# Reading a minibinder's interface, one mutation at a time

The starting design is an 81-residue helical minibinder that rests its first helix against the target, a GYD domain-containing protein from Gammaproteobacteria.

Target sequence: MLKKLALSIVVSFLFSSGWVVADEQVKNMKLYLMIGQPNSETWAGIVKNETDMSIDGRKGIEAMGGEMLGFYIGVGEMKNYAIVAFPDSFDVSRIVFTRAMQGVMDDIQFIEIMSTEKAQEVFKAINATQIGGNA

Starting binder sequence: NKLSKEKLQDIIIFLVFFVINFPGKDQVDKHAEKDKEKFKKFLKERGVEDIDYYIDVFDKVVEARKNGEDAIEKIVELLLN

In silico complex, binder last:
């Protein structure tokens, strides 16, 4: 709790001060759909212990330097789905391959995504390059 | 002495996902010895020099979970401070 509060305070100061560090945080995040498939023993433990996976999940993503925007359980698929953001400098494939080496997860995928607002910016940029006689 | 950032990231990933995959005290206790051997092998394969230090971190993370403490916070405390 205190570490989460201290992190929030530091982030607030960075944004309010207008320092270069605040600009770096804002510019450099990629968004991902993270799809995990815990094995059956893990699911049995989650159910038995009535675990809210999002608690340790959020803390774990934050410990890696990321942010968790949402976490969901796939109904009927025995998968979990998270919206996560990581700095551009973070190589998400390290998560995939390190978890594969552990042998505790049946599958994990990261699918880079963007907001519909960001996608619209891309579409406008594409159209601007091709506008000439087509408009 | 000092790990590369990439090796430290990989160690944190391993420990975080160990904690996440074994949420109950009984599961942690049941799997701790087996997964400690996997972790030791993982450290050796990555050329980590101070393996005993990271095995001690693993043991402390396991103990935190068994005591009902915040195991992820323990990882952060031991490796990011």
């Amino acid at each position: 709790m205190l570490k989460k509060l201290a992190l929030s305070i530091v982030v607030s100061f960075l944004f309010s001060s207008g320092w270069v560090v605040a600009d770096e945080q804002v510019k450099n995040m990629k968004l991902y759909l993270m799809i995990g498939q815990p094995n059956s023993e893990t699911w049995a433990g989650i159910v038995k212990n009535e675990t809210d996976m999002s608690i340790d999940g959020r803390k774990g993503i934050e410990a890696m330097g990321g942010e968790m925007l949402g976490f969901y359980i796939g109904v009927g698929e025995m998968k979990n789905y998270a919206i996560v953001a990581f700095p551009d400098s973070f190589d998400v494939s390290r998560i995939v391959f390190t978890r594969a080496m552990q042998g505790v997860m049946d599958d994990i995928q990261f699918i880079e995504i963007m907001s519909t607002e960001k996608a619209q910016e891309v579409f406008k940029a594409i159209n601007a390059t091709q506008i000439g006689g087509n408009a | 002495n000092k790990l590369s950032k990439e090796k430290l990231q990989d160690i944190i990933i391993f420990l975080v996902f160990f904690v996440i995959n074994f949420p109950g005290k009984d599961q942690v206790d049941k799997h701790a010895e087996k997964d400690k051997e996997k972790f030791k092998k993982f450290l050796k394969e990555r050329g980590v020099e101070d393996i005993d230090y990271y095995i001690d971190v693993f043991d402390k993370v396991v103990e935190a979970r068994k005591n009902g403490e915040d195991a992820i916070e323990k990882i952060v405390e031991l490796l990011l401070n």

Binder Ile13 and Phe17 share a largely nonpolar patch around the target's Met64 and Ile95, while binder Asp10 pairs with the target's Arg94. Helix 2 runs past the target's Glu41, Thr98 and Gln102, and helices 3 and 4 approach its Asp56.

All structures and binding changes here are computed, not measured. Each step mutates the binder and compares it with the current lead, initially the starting design.

## Helix 1 and its neighbours

Q: A quick check on I13Q with F42G: predicted gain, loss or wash?

A: A large predicted loss, with no reliable bound arrangement. Ile13 nestles among the target's Met64, Arg94, Ile95 and Thr98, and Phe42 also leans on Thr98. Polar glutamine probably suits that pocket poorly, and glycine removes a ring while loosening helix 2. Either could be responsible.

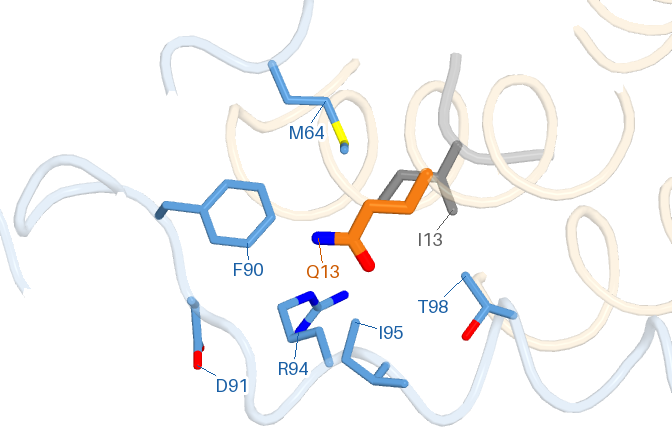
I13Q among the target's Met64, Arg94, Ile95 and Thr98, with the old side chain gray, the new one orange and target residues blue. Each close-up shows one of several predicted models, with close polar atoms joined by dashes; the discussion ignores those that don't recur across predictions.

Q: D35Q: keep or toss?

A: Keep; predicted binding improves. Asp35 only grazes the target's Val104, whereas Gln35 lies against its Gln102 and hydrogen-bonds to that residue's backbone. The longer, neutral side chain can donate a hydrogen bond, which apparently outweighs a few contacts lost elsewhere. This variant becomes the current lead.

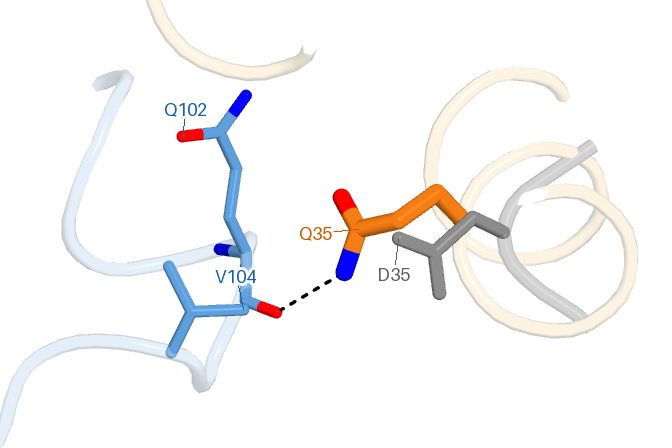
D35Q beside the target's Gln102 and Val104.

Q: Imagine the current lead with R46Y and R65L. How would its affinity compare?

A: It is predicted to be lower. Arg46 gives up only glancing contact with the target's Thr98 and Met101, but Arg65 gives up a salt bridge to its Asp56. Neither replacement holds a contact. The missing charge pair is a plausible cause, though it is not tested alone.

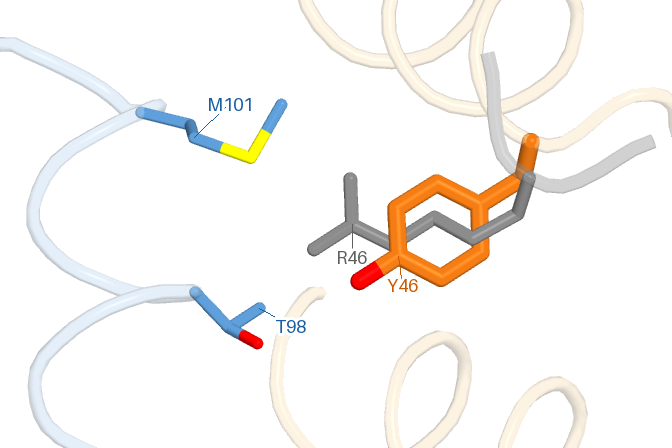
R46Y near the target's Thr98 and Met101.

Q: Is a variant with P23I and F42Y likely to gain or lose affinity?

A: It is expected to lose affinity. Ile23 meets the target's Ile46, Asn49 and Thr51 more fully than proline does, and Tyr42 adds a hydrogen bond to its Thr98. These richer contacts do not explain the decline. Perhaps the loop needs proline's rigidity.

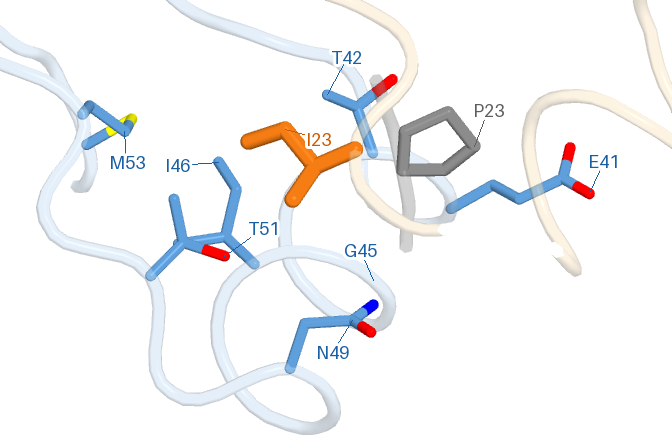
P23I with the target's Ile46, Asn49 and Thr51.

Q: What are K7Q and V16A together likely to do to binding?

A: Enhance it, by prediction. Position 7 stays clear of the target. Val16 rests on the target's Gly60, while Ala16 only brushes Gly60 and Met64. Binder Ile12, Phe17 and Phe22 all gain packing, so the smaller, helix-friendly alanine may let helix 1 settle better. Both mutations join the current lead, sharing the credit.

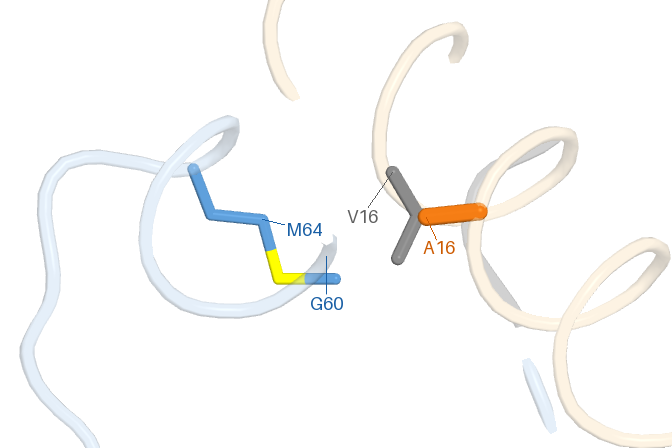
V16A opposite the target's Gly60 and Met64.

## The ends of helix 1 and the length of helix 2

Q: Does Q9L affect how the binder binds?

A: It seems to: predicted binding weakens sharply. Gln9 lies against the target's Phe90, and with leucine there the complex has no dependable placement. A nonpolar residue beside an aromatic ring sounds reasonable, so the contacts offer little explanation. This edge may need a polar tip.

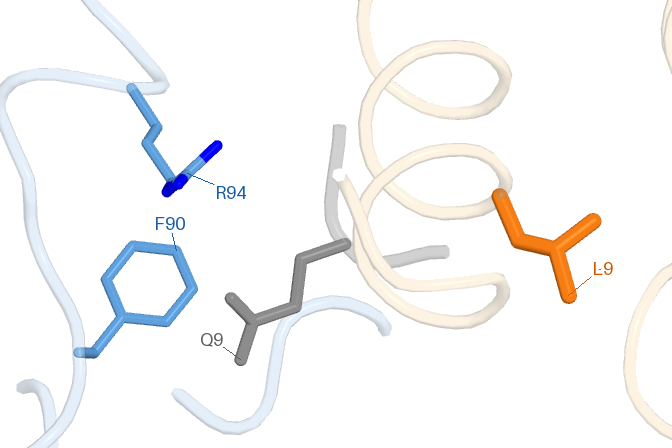
Q9L near the target's Phe90 and Arg94, with the variant laid onto the earlier design's pose.

Q: Now E45P: gain, loss or wash?

A: A predicted loss. Glu45 just skims the target's Met101, and Pro45 makes no lasting contact. So little is given up that the cost probably lies in the backbone, since proline cannot donate the hydrogen bond that helix 2 would use.

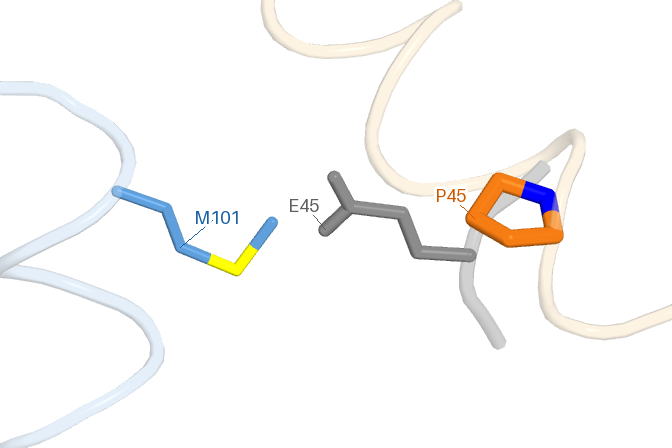
E45P near the target's Met101.

Q: N21L with K30N: keep or toss?

A: Toss; predicted binding worsens greatly. Asn21 touches the target's Val104, and Leu21 extends that contact to Pro38, Thr42 and Met105. Asn30, however, drops the salt bridge that Lys30 makes with the target's Glu41. The extra nonpolar contact may not repay that loss, or may itself disturb the fit.

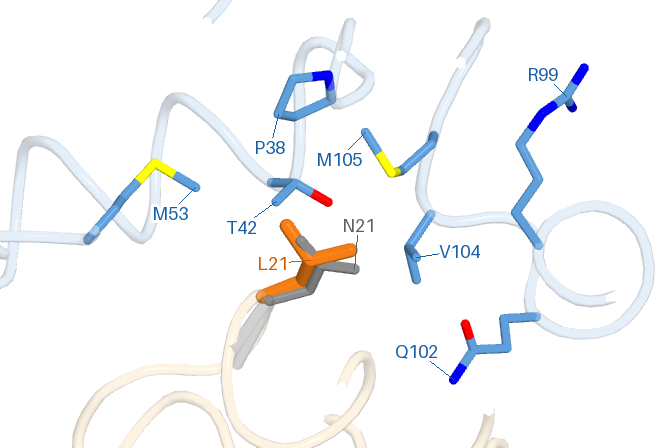
N21L among the target's Pro38, Thr42, Val104 and Met105.

Q: Picture the current lead with A16G and R46Y. How would its affinity compare?

A: Much lower, in the prediction. Gly16 loses alanine's light touch on the target's Gly60 and Met64, and may make helix 1 too flexible. Tyr46 removes a positive charge near the target's Arg94 but scarcely reaches that residue. Binder Lys30 also loses its salt bridge. Any relief from repulsion appears to be outweighed.

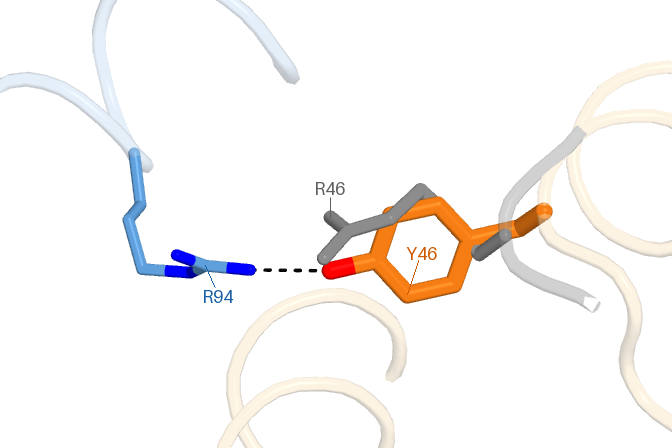
R46Y near the target's Arg94.

Q: Should Q35V with L80T gain or lose affinity?

A: The pair is expected to lose a great deal. Valine's side chain cannot hydrogen-bond to the backbone of the target's Gln102, and it only grazes Val104. Thr80 loses leucine's faint contact with the target's Ala63. Given the earlier gain from Gln35, its removal is the likelier cause, though Thr80 may contribute.

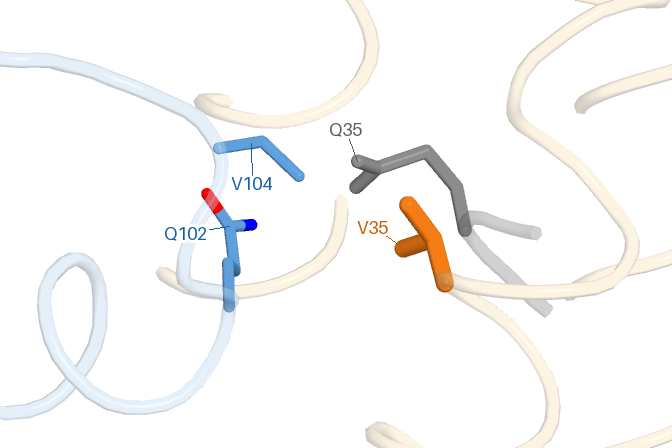
Q35V beside the target's Gln102 and Val104.

## The rim of the interface

Q: What are F42Y and E73R likely to do to binding?

A: Little or nothing is predicted. Tyr42 keeps phenylalanine's packing on the target's Thr98 and Met101 and adds a hydrogen bond to Thr98, while position 73 stays out of contact. The new bond may merely replace one to water. Tyrosine looks tolerable, which shifts suspicion toward P23I in the earlier pairing.

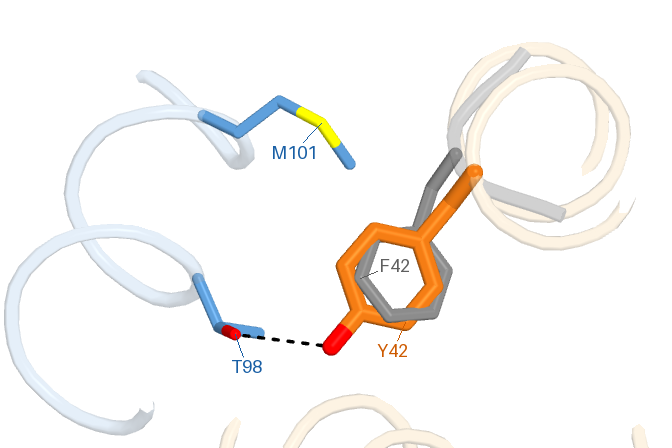
F42Y against the target's Thr98 and Met101.

Q: Do E6Y and N81Y together affect binding?

A: They don't appear to; predicted affinity holds. Tyr6 lies against the target's Arg94, as Glu6 does, and the terminal position 81 finds no steady partner with either side chain. Aromatic rings at these margins seem to add little, so the current lead stays.

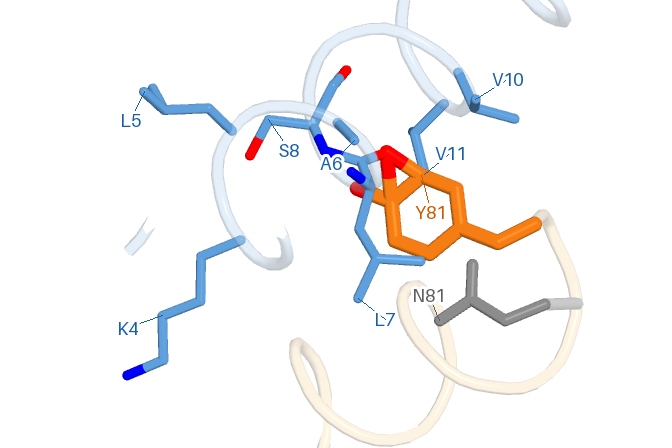
N81Y shown with the target's Lys4 to Ser8, Val10 and Val11.

Q: And F22N with F42L: gain, loss or wash?

A: A predicted gain. Asn22 gives up phenylalanine's contact with the target's Val104, and Leu42 keeps Met101 but leaves Thr98. Binder His31 regains a hydrogen bond to the target's Glu41. The contacts alone hardly explain the improvement, though asparagine may suit the loop and leucine the helix. Both enter the current lead.

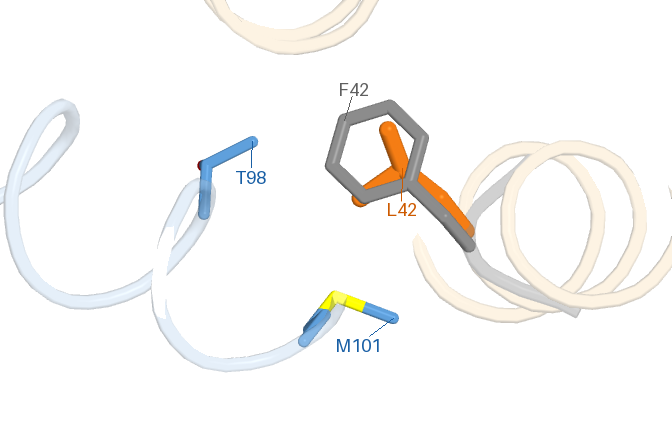
F42L beside the target's Thr98 and Met101.

## The Asp56 patch and the loop after helix 1

Q: I72W: keep or toss?

A: Toss; predicted binding worsens. Ile72 fits against the target's Asp56, Lys59 and Gly60. Trp72 retains all three, reaches Ala63 and hydrogen-bonds to Asp56. Farther off, though, binder Phe14 leaves the target's Thr98 and binder Asp26 loses its bond to Asn49. The bulky ring may be nudging the whole binder out of position.

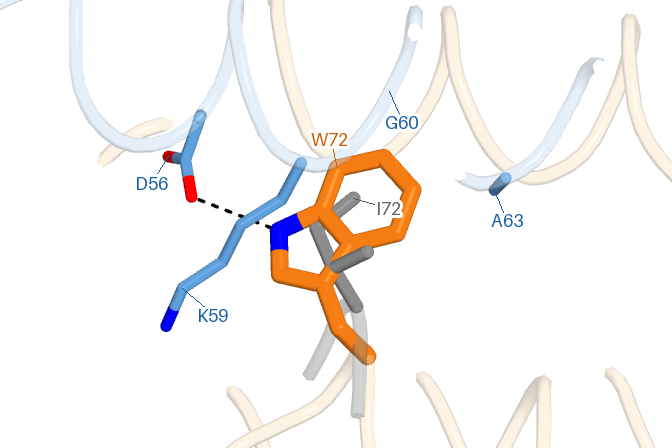
I72W against the target's Asp56, Lys59, Gly60 and Ala63.

Q: Suppose the current lead carries both P23L and I72W. How would its affinity compare?

A: It is predicted to be far lower. Trp72 makes the same contacts as before. Pro23 sits on the target's Ile46, Asn49 and Thr51, whereas Leu23 shifts to Glu41 and Thr42, with a backbone hydrogen bond to Asn49. The drop exceeds that of I72W alone, suggesting that proline helps position this loop.

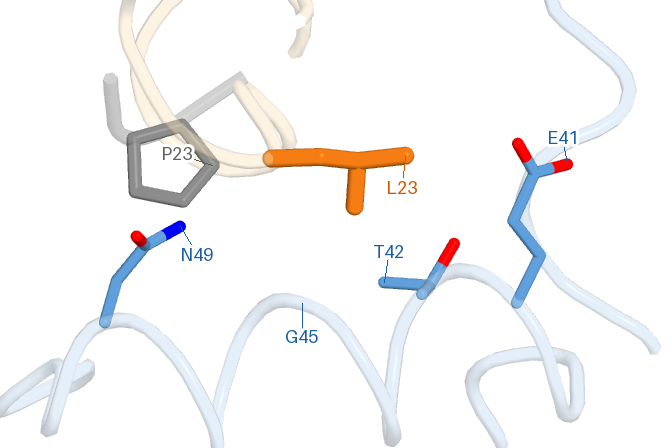
P23L near the target's Glu41, Thr42, Gly45 and Asn49, with the old binder laid onto the new pose.

Q: Is I20D likely to gain or lose affinity?

A: It is expected to lose heavily. Ile20 covers the target's Asp56 and Gly57. Aspartate replaces that packing with a negative charge close to Asp56, and the resulting repulsion probably unsettles the nearby loop, where binder Pro23 loses the target's Asn49 and Thr51.

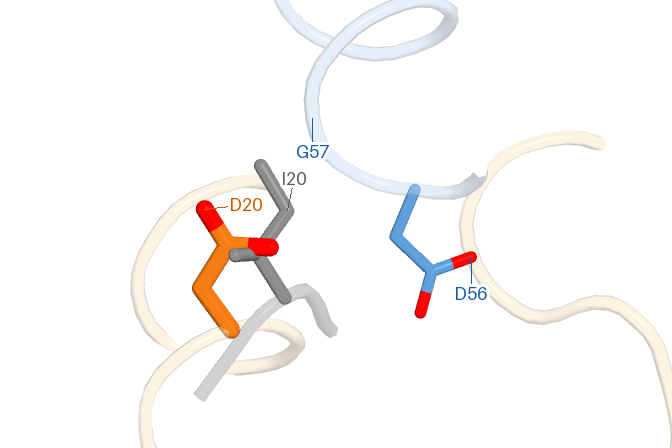
I20D facing the target's Asp56 and Gly57.

Q: What are N21D and Q27E likely to do to binding?

A: Diminish it, by prediction. Asp21 keeps asparagine's contact with the target's Val104 and gains a salt bridge to Arg99. But Glu27 loses glutamine's contact with the target's Gly45, binder Pro23 loses packing, and binder Asp26 parts from the target's Lys48. Two added negative charges may cost more than one new bridge returns.

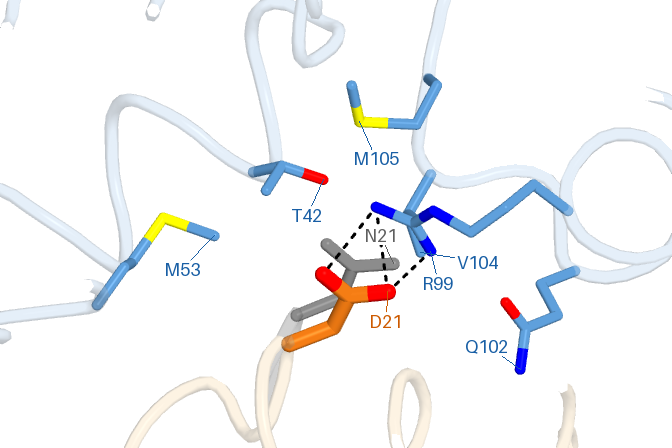
N21D with the target's Arg99 and Val104.

## What the target wants

The best design overall carries K7Q, V16A, F22N, D35Q and F42L. It is predicted to bind far better than the start, with a confidently modelled interface.

Final binder sequence: NKLSKEQLQDIIIFLAFFVINNPGKDQVDKHAEKQKEKFKKLLKERGVEDIDYYIDVFDKVVEARKNGEDAIEKIVELLLN

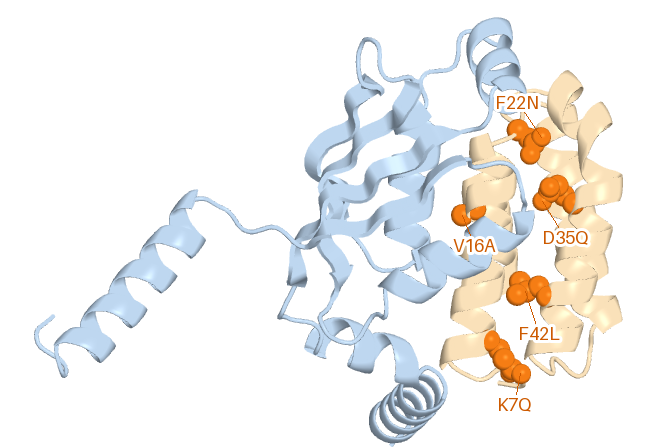
The final complex, with the target pale blue, the binder pale orange and the side chains that differ from the start as orange spheres.

The predictions favor a nonpolar face on helix 1, with binder Ile13, Phe14 and Phe17 covering the target's Met64, Ile95 and Thr98, and Ile20 over Asp56 and Gly57. They also favor glutamine at binder positions 9 and 35, meeting the target's Phe90 and the backbone of Gln102. Proline suits position 23 and isoleucine position 72. Alanine at 16, asparagine at 22 and leucine at 42 are supported only as members of pairs.

Charged partners ring this core in the best model: binder Asp10, Asp26, Lys30, Arg65 and Asp70 meet the target's Arg94, Lys48, Glu41, Asp56 and Lys59, respectively.

The predictions argue against a negative charge at position 20, leucine at 9, tryptophan at 72, and proline or, less certainly, glycine within the contacting helices. Extra contacts often fail to help here, and the modelled target seems to prefer side chains that leave the rest of the binder well seated.